Engineer: How does an antibody grip a largely helical surface where small and oily side chains sit among charged ones? That is the problem here, on the flagellar protein FliT from Ligilactobacillus agilis.

Target: MDEQQAVKVILASLAAFDGSAQMALEIVNQLEPLFAQLQTKPPKLSEAELRQLEAGYNHLLAVLAAERRKLSKQLSELSGPRQKRIVNAYSKHLKSSMKMTF

Starting Fv: VH: EVQLVESGPALVKPTQTLTLTCSFSGFSNTSGNMIMSWIRQPPGKALEWLALIAIMRESDYITYSSSLKTRLTISKDTSKSQVVLTMTNMDPVDTATYYCARVKFDVRSFDYYPALWGRGTLVTVSS VL: QPVLTQPPSASGTPGQRVTISCSGSSSNIGSNPVSWYQQVPGTAPKLLIYGNNKRASGVPDRFSGSKSATSASLAISGLQSEDEADYYCAATDKNDILGQVFGGGTKLTVL

Predicted complex (target, then binder):
Amino acid sequence: MDEQQAVKVILASLAAFDGSAQMALEIVNQLEPLFAQLQTKPPKLSEAELRQLEAGYNHLLAVLAAERRKLSKQLSELSGPRQKRIVNAYSKHLKSSMKMTF
Amino acid sequence: EVQLVESGPALVKPTQTLTLTCSFSGFSNTSGNMIMSWIRQPPGKALEWLALIAIMRESDYITYSSSLKTRLTISKDTSKSQVVLTMTNMDPVDTATYYCARVKFDVRSFDYYPALWGRGTLVTVSS
Amino acid sequence: QPVLTQPPSASGTPGQRVTISCSGSSSNIGSNPVSWYQQVPGTAPKLLIYGNNKRASGVPDRFSGSKSATSASLAISGLQSEDEADYYCAATDKNDILGQVFGGGTKLTVL
């Protein structure tokens, strides 16, 4: 996928976002390889497009961070493999957060 | 159910500005995000895409048909659940049925298409 | 100026299989999924096919779509008189973020 197609997919994904933590995780999982590609082969974007990408992605990360905090608070009451896997899934993307250098 | 209704004047004189409204209802999306397109069709002729607005939390993404972009403005009025298209300097060749459509996108398959169409509104430009 | 090229007309008799072609480029059909629309005269377009070959809800299985390289095809088997309509293909272009392009349309006549 070339860099212009990757930006198109990212913008469309951000526009489709419904605000839920589950969808935020799905979007970030799909977009992570695209952002990695864009860091090695930066696209030509307007300042407005860059701002939209950054704001939209930061919104996804904020939703994930809030869900991680909620689930971590619940962990002391529901210690189990399923709960730990859920928290780990949300934490994965926060630790590998993308630094957009365009 | 999601519903789309176009409204605007049936008759416009040459050089006037056209303003069309797409009223939408039936969304259950908590983010308020959505993608809407305007498409027109002159009588007996093909569909022509005009503009798109992707409504998002911080700001909207907007794009226009390259051949018409100097004449088009698309915007939203979230208080009224409406998307608005303005087209300047109307000419008889702009006589067409104007449609709004909700665009769907599937992140996993990267599908992107105008899925749900309004019934359209005929705009006649006559001198 | 349609970016995607369709034959302006097609015809068949009831029961036959007809195909409608849609020719594009590497920047649109070659890069993006194709959708197809049916427009009965006097009505709005209705989605038939999305994702190259997936039928929209309520569309009979005698409608099918395919894509190869920069071309797409809509096939209608078991042709019926109600299939008489205009048919349009559409795709996005990789060079115009979220922009859309349509074919010129094909008028299908059922003889």
């Amino acid at each position: 996928m070339d860099e212009q197609q990757a930006v198109k997919v990212i913008l469309a994904s951000l526009a489709a976002f419904d605000g839920s933590a589950q969808m935020a995780l799905e979007i970030v999982n799909q977009l992570e390889p695209l952002f990695a590609q864009l860091q090695t082969k930066p696209p030509k974007l307007s300042e407005a497009e860059l701002r939209q990408l950054e704001a939209g992605y930061n919104h996804l990360l904020a939703v994930l961070a809030a869900e991680r905090r909620k689930l971590s608070k619940q962990l002391s009451e529901l210690s189990g493999p399923r709960q730990k896997r859920i928290v780990n899934a949300y934490s994965k993307h926060l630790k590998s957060s993308m630094k957009m250098t365009f | 159910e999601v519903q789309l209704v176009e409204s605007g004047p049936a008759l416009v004189k040459p050089t006037q500005t056209l303003t069309l409204t797409c009223s939408f209802s039936g969304f259950s999306n908590t983010s308020g995000n959505m993608i809407m397109s305007w498409i027109r069709q002159p009588p007996g002729k093909a569909l022509e895409w005009l503009a798109l607005i992707a409504i998002m939390r911080e700001s909207d993404y907007i794009t226009y048909s390259s051949s018409l972009k100097t004449r088009l403005t698309i915007s939203k009025d979230t208080s009224k659940s409406q998307v608005v298209l303005t087209m300047t300097n109307m000419d008889p060749v702009d006589t067409a049925t104007y449609y709004c459509a909700r665009v769907k996108f599937d992140v996993r398959s990267f599908d992107y298409y105008p899925a749900l169409w309004g019934r359209g509104t005929l705009v006649t430009v006559s001198s | 100026q349609p970016v995607l090229t369709q034959p302006p007309s097609a015809s068949g008799t009831p029961g036959q299989r007809v195909t409608i072609s849609c020719s594009g480029s590497s920047s649109n059909i070659g890069s993006n999924p194709v959708s197809w629309y049916q427009q009965v005269p006097g009505t709005a377009p209705k989605l038939l096919i999305y994702g190259n070959n997936k039928r929209a809800s309520g569309v009979p299985d005698r409608f099918s779509g395919s894509k190869s390289a920069t071309s797409a095809s809509l096939a209608i088997s078991g042709l019926q008189s109600e299939d008489e309509a205009d048919y349009y293909c559409a795709a996005t272009d990789k060079n115009d973020i979220l922009g859309q392009v349509f074919g010129g349309g094909t008028k299908l006549t059922v003889l």

Analyst: It must cover nonpolar patches without stranding polar groups, and the starting design has no reliable pose. Every structure and binding verdict here is predicted, and none is measured. Numbering is sequential along each chain; H: and L: mark the antibody's heavy and light chains, and unprefixed residues are the target's.

Engineer: What comes of H: E to M at position 58 with H: F to N at position 105?

Analyst: The modelled interaction gets weaker. Neither version docks convincingly, so contacts cannot say why.

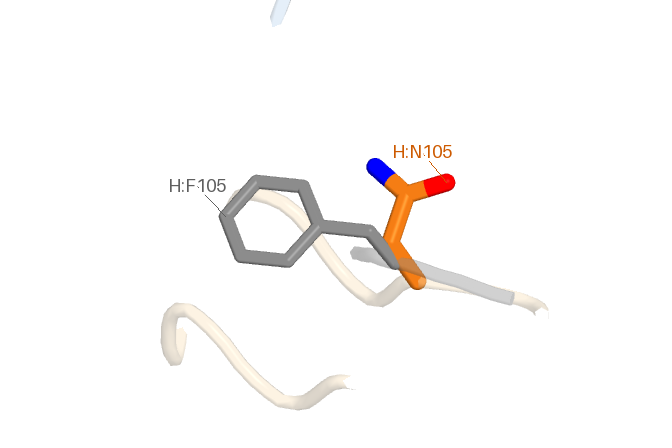
H: F to N at position 105, old binder laid onto the new pose, with old side chains gray, new ones orange and target residues blue, though none is near enough to draw here. Each close-up shows one of several predicted models, with close polar atoms joined by dashes; some don't hold up in repeat predictions, and the text doesn't count them.

Engineer: And H: M to E at position 56 with H: F to T at position 105?

Analyst: That is inferior by the score, again with no dependable pose to interpret. The starting sequence remains the working design.

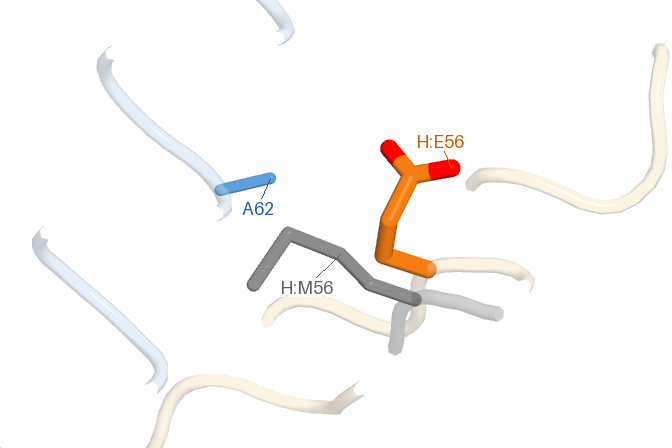
H: M to E at position 56 near A62, with the old binder laid onto the new pose.

Engineer: What about H: R to Y at position 57 and H: Y to L at position 112?

Analyst: The modelled interaction gets far stronger, and both substitutions enter the working design. A credible pose appears, with H:Y57 in CDR-H2 resting against H59 and H:L112 in CDR-H3 grazing A12. An aromatic ring plausibly suits the histidine, though this step cannot divide the credit.

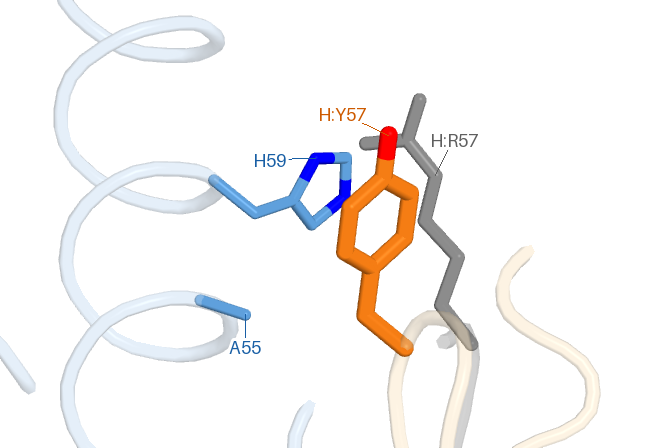
H: R to Y at position 57, with A55 and H59.

Engineer: Suppose we take H: Y back to R at position 57, plus H: Y to Q at position 61?

Analyst: The result is far inferior by the score, and the pose becomes unreliable. The ring against H59 goes, as does H:Y61, which lies against L11, E49 and Q52 and hydrogen-bonds to E49. Either loss could be responsible.

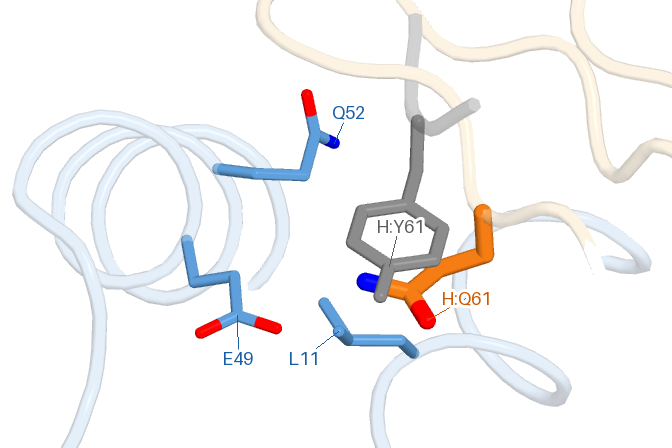
H: Y to Q at position 61, with L11, E49 and Q52.

Engineer: How do H: I to V at position 35 and H: D to N at position 60 fare?

Analyst: They make the modelled interaction much weaker. Valine in CDR-H1 still meets A15, but H:N60 only brushes Q52, where H:D60 makes a backbone hydrogen bond. H:F105 leaves V9 and H:S59 stops packing against Q52. With new hydrogen bonds to H59 and Q52 forming, the contacts only partly explain so large a drop.

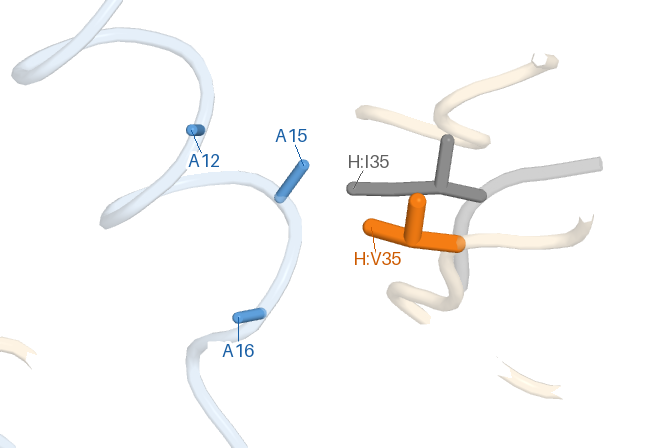
H: I to V at position 35, with A12, A15 and A16.

Engineer: And H: D to N at position 60 alongside H: Y to D at position 61?

Analyst: By the score, it is far inferior. The backbone bond to Q52 disappears again, and H:D61 scarcely reaches L11, despite H:Y57 gaining contacts elsewhere. Aspartate probably covers too little surface and brings a negative charge near E49.

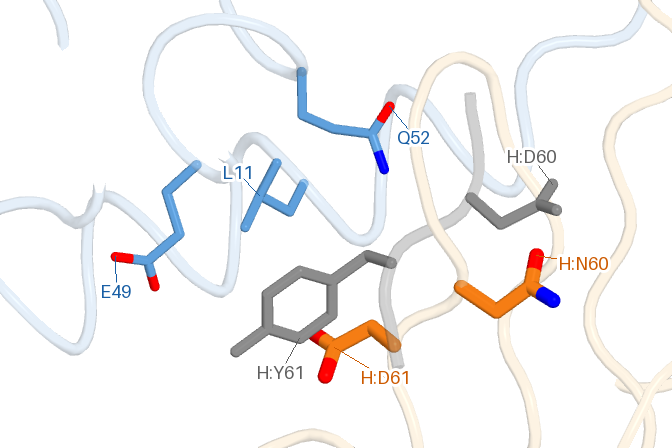
H: Y to D at position 61 and H: D to N at position 60, with L11, E49 and Q52.

Engineer: Next is H: M to I at position 56 with H: R to H at position 108.

Analyst: The modelled interaction gets stronger, so both join the working design. Isoleucine keeps methionine's hold on L11, L14 and A15 while giving up Q52. H:H108 hydrogen-bonds to Q30, replacing arginine's salt bridge with E26. A stiffer, branched side chain may suit that oily patch, but the effects are not separated.

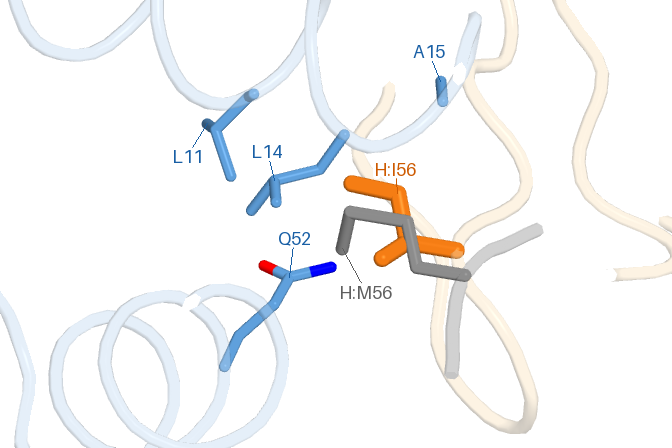
H: M to I at position 56, with L11, L14, A15 and Q52.

Engineer: What follows from H: S to H at position 31 and L: D to E at position 96?

Analyst: A weaker modelled interaction. H:S31 touches F17 and hydrogen-bonds to its backbone, whereas histidine leans on G19, and the backbone bond between H:T30 and D18 is lost. In CDR-L3, L:E96 drops the salt bridge to K8 despite keeping the charge, suggesting that reach matters.

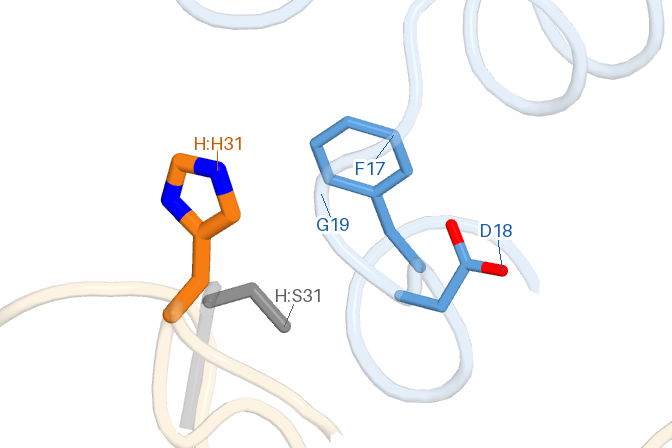
H: S to H at position 31, with F17, D18 and G19.

Engineer: How about H: T to R at position 30 with H: N to L at position 33?

Analyst: That pair is far inferior by the score, with no trustworthy pose. In the working design, H:T30 pairs backbone to backbone with D18, while H:N33 touches A15 and hydrogen-bonds to the L14 backbone. Leucine's side chain cannot supply that bond, and arginine may disturb the loop.

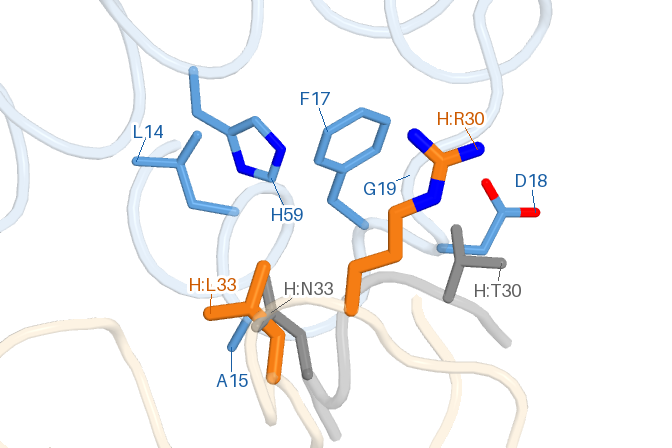
H: N to L at position 33 and H: T to R at position 30, with L14, A15, F17, D18, G19 and H59.

Engineer: Then H: I to D at position 35 and H: S to T at position 59?

Analyst: The modelled interaction weakens sharply, and the docking becomes uncertain. H:I35 covers A12 and A15, which offer a charge no partner. Threonine might also disturb the hydrogen bond from H:S59 to Q52.

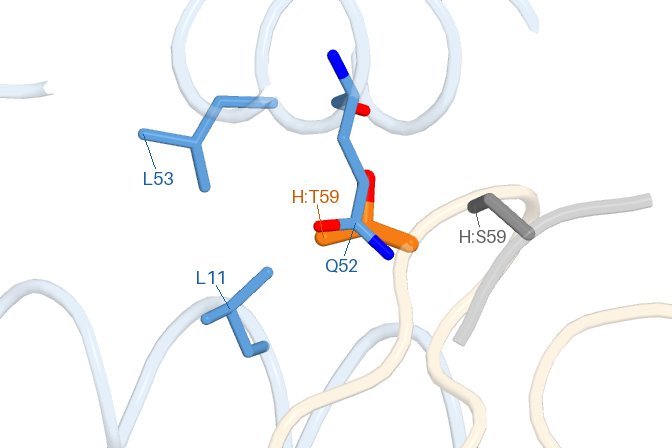
H: S to T at position 59, laid onto the earlier design's pose, with L11, Q52 and L53.

Engineer: What happens with H: H to S at position 108 and L: N to S at position 95?

Analyst: The variant is inferior by the score. Neither serine holds a steady contact, so the hydrogen bond to Q30 and the backbone bond to Q5 vanish, along with L:D96's salt bridge. New light-chain hydrogen bonds to Q5 and K8 apparently fail to compensate.

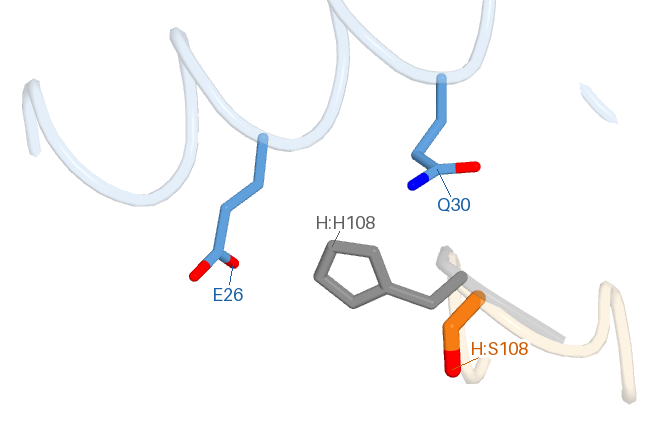
H: H to S at position 108, with E26 and Q30.

Engineer: And H: S to T at position 31 with H: A to L at position 54?

Analyst: This is superior by the score and becomes the working design. Threonine preserves the contacts with F17 and adds D18. Where alanine hardly reaches A15, H:L54 spans L11, A12 and A15, although H:I35 lets go of A12. Fuller nonpolar coverage is a likely benefit, but either substitution could contribute.

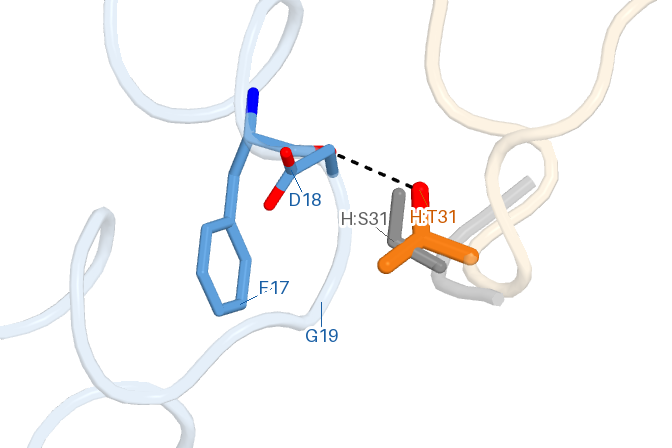
H: S to T at position 31, with F17, D18 and G19.

Engineer: What of H: Y to F at position 57 and H: S to I at position 59?

Analyst: The modelled interaction gets weaker. Phenylalanine loses both the hydrogen bond and the packing with H59, hinting that tyrosine's hydroxyl helps seat the ring. H:I59 still touches Q52 but bonds through backbone, and CDR-H3 loses contacts with Q30.

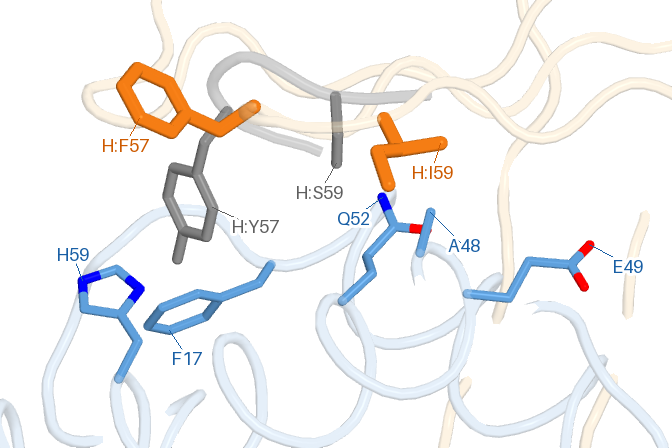
H: S to I at position 59 and H: Y to F at position 57, with F17, A48, E49, Q52 and H59.

Engineer: Consider H: Y to V at position 61 with L: I to D at position 97.

Analyst: It comes out inferior by the score. Tyrosine spans K8, L11 and E49, while valine only skims L11 and Q52. L:D97 gains a salt bridge to K8 but gives up isoleucine's contacts with Q5 and V9. L:D96 loses its own bridge, so the charge pairing merely moves.

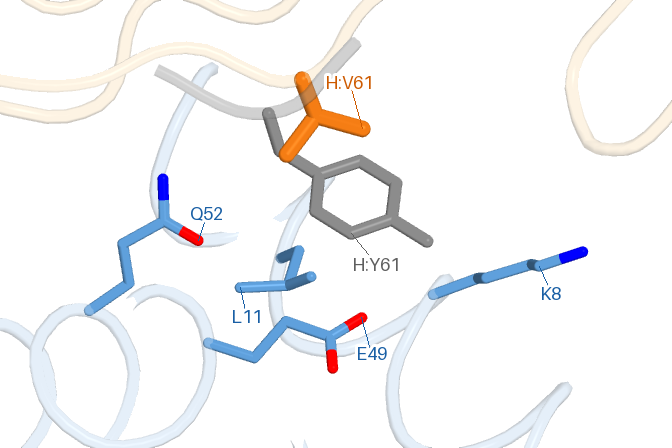
H: Y to V at position 61, with K8, L11, E49 and Q52.

Engineer: And H: I to E at position 35 with L: L to Q at position 98?

Analyst: The modelled interaction gets far weaker, leaving no believable pose. H:I35 rests on A15 and L:L98 on K8, so two nonpolar contacts turn polar at once. As with aspartate, a charge beside A15 is probably costly.

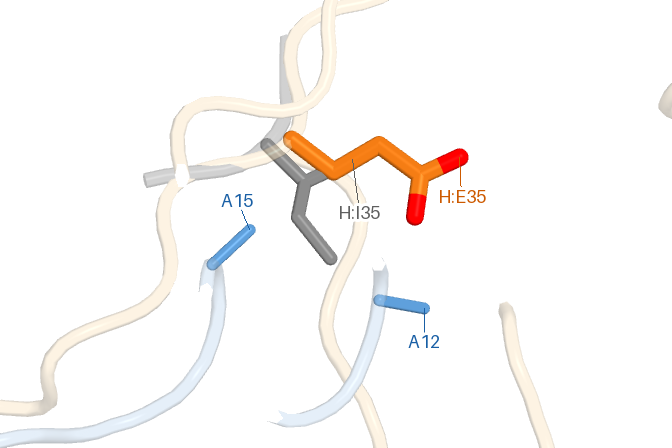
H: I to E at position 35, laid onto the earlier design's pose, with A12 and A15.

Engineer: Which design is best overall?

Analyst: The working design carrying H:T31, H:L54, H:I56, H:Y57, H:H108 and H:L112. It is far superior to the start by the score, with a confidently predicted interface.

Final Fv: VH: EVQLVESGPALVKPTQTLTLTCSFSGFSNTTGNMIMSWIRQPPGKALEWLALILIIYESDYITYSSSLKTRLTISKDTSKSQVVLTMTNMDPVDTATYYCARVKFDVHSFDLYPALWGRGTLVTVSS VL: QPVLTQPPSASGTPGQRVTISCSGSSSNIGSNPVSWYQQVPGTAPKLLIYGNNKRASGVPDRFSGSKSATSASLAISGLQSEDEADYYCAATDKNDILGQVFGGGTKLTVL

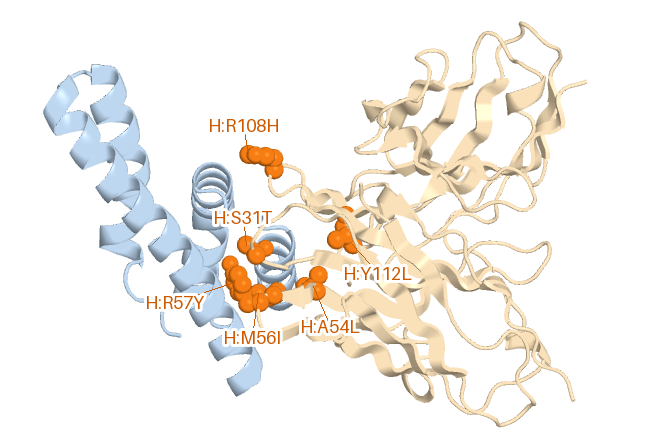
The final complex, target pale blue and binder pale orange, with side chains that differ from the start as orange spheres.

Engineer: So what does this target want from a binder?

Analyst: The predictions favor a nonpolar center: H:I35, H:L54 and H:I56 over the L11-to-A15 patch, with H:F105 and H:F110 meeting around V9, and L:I97 and L:L98 beside K8. They favor tyrosines at H:57 for H59 and at H:61 for L11 and E49. Around these, compact polar residues fit: H:T31 and H:N33 against the target backbone, H:S59 and H:D60 at Q52, H:H108 at Q30 and L:D96 at K8.

They disfavor designs with a charge or a shorter side chain at H:35, a smaller residue at H:61, histidine at H:31, asparagine at H:60 or a longer acid at L:96. Because the substitutions come in pairs, each single-position preference remains an inference.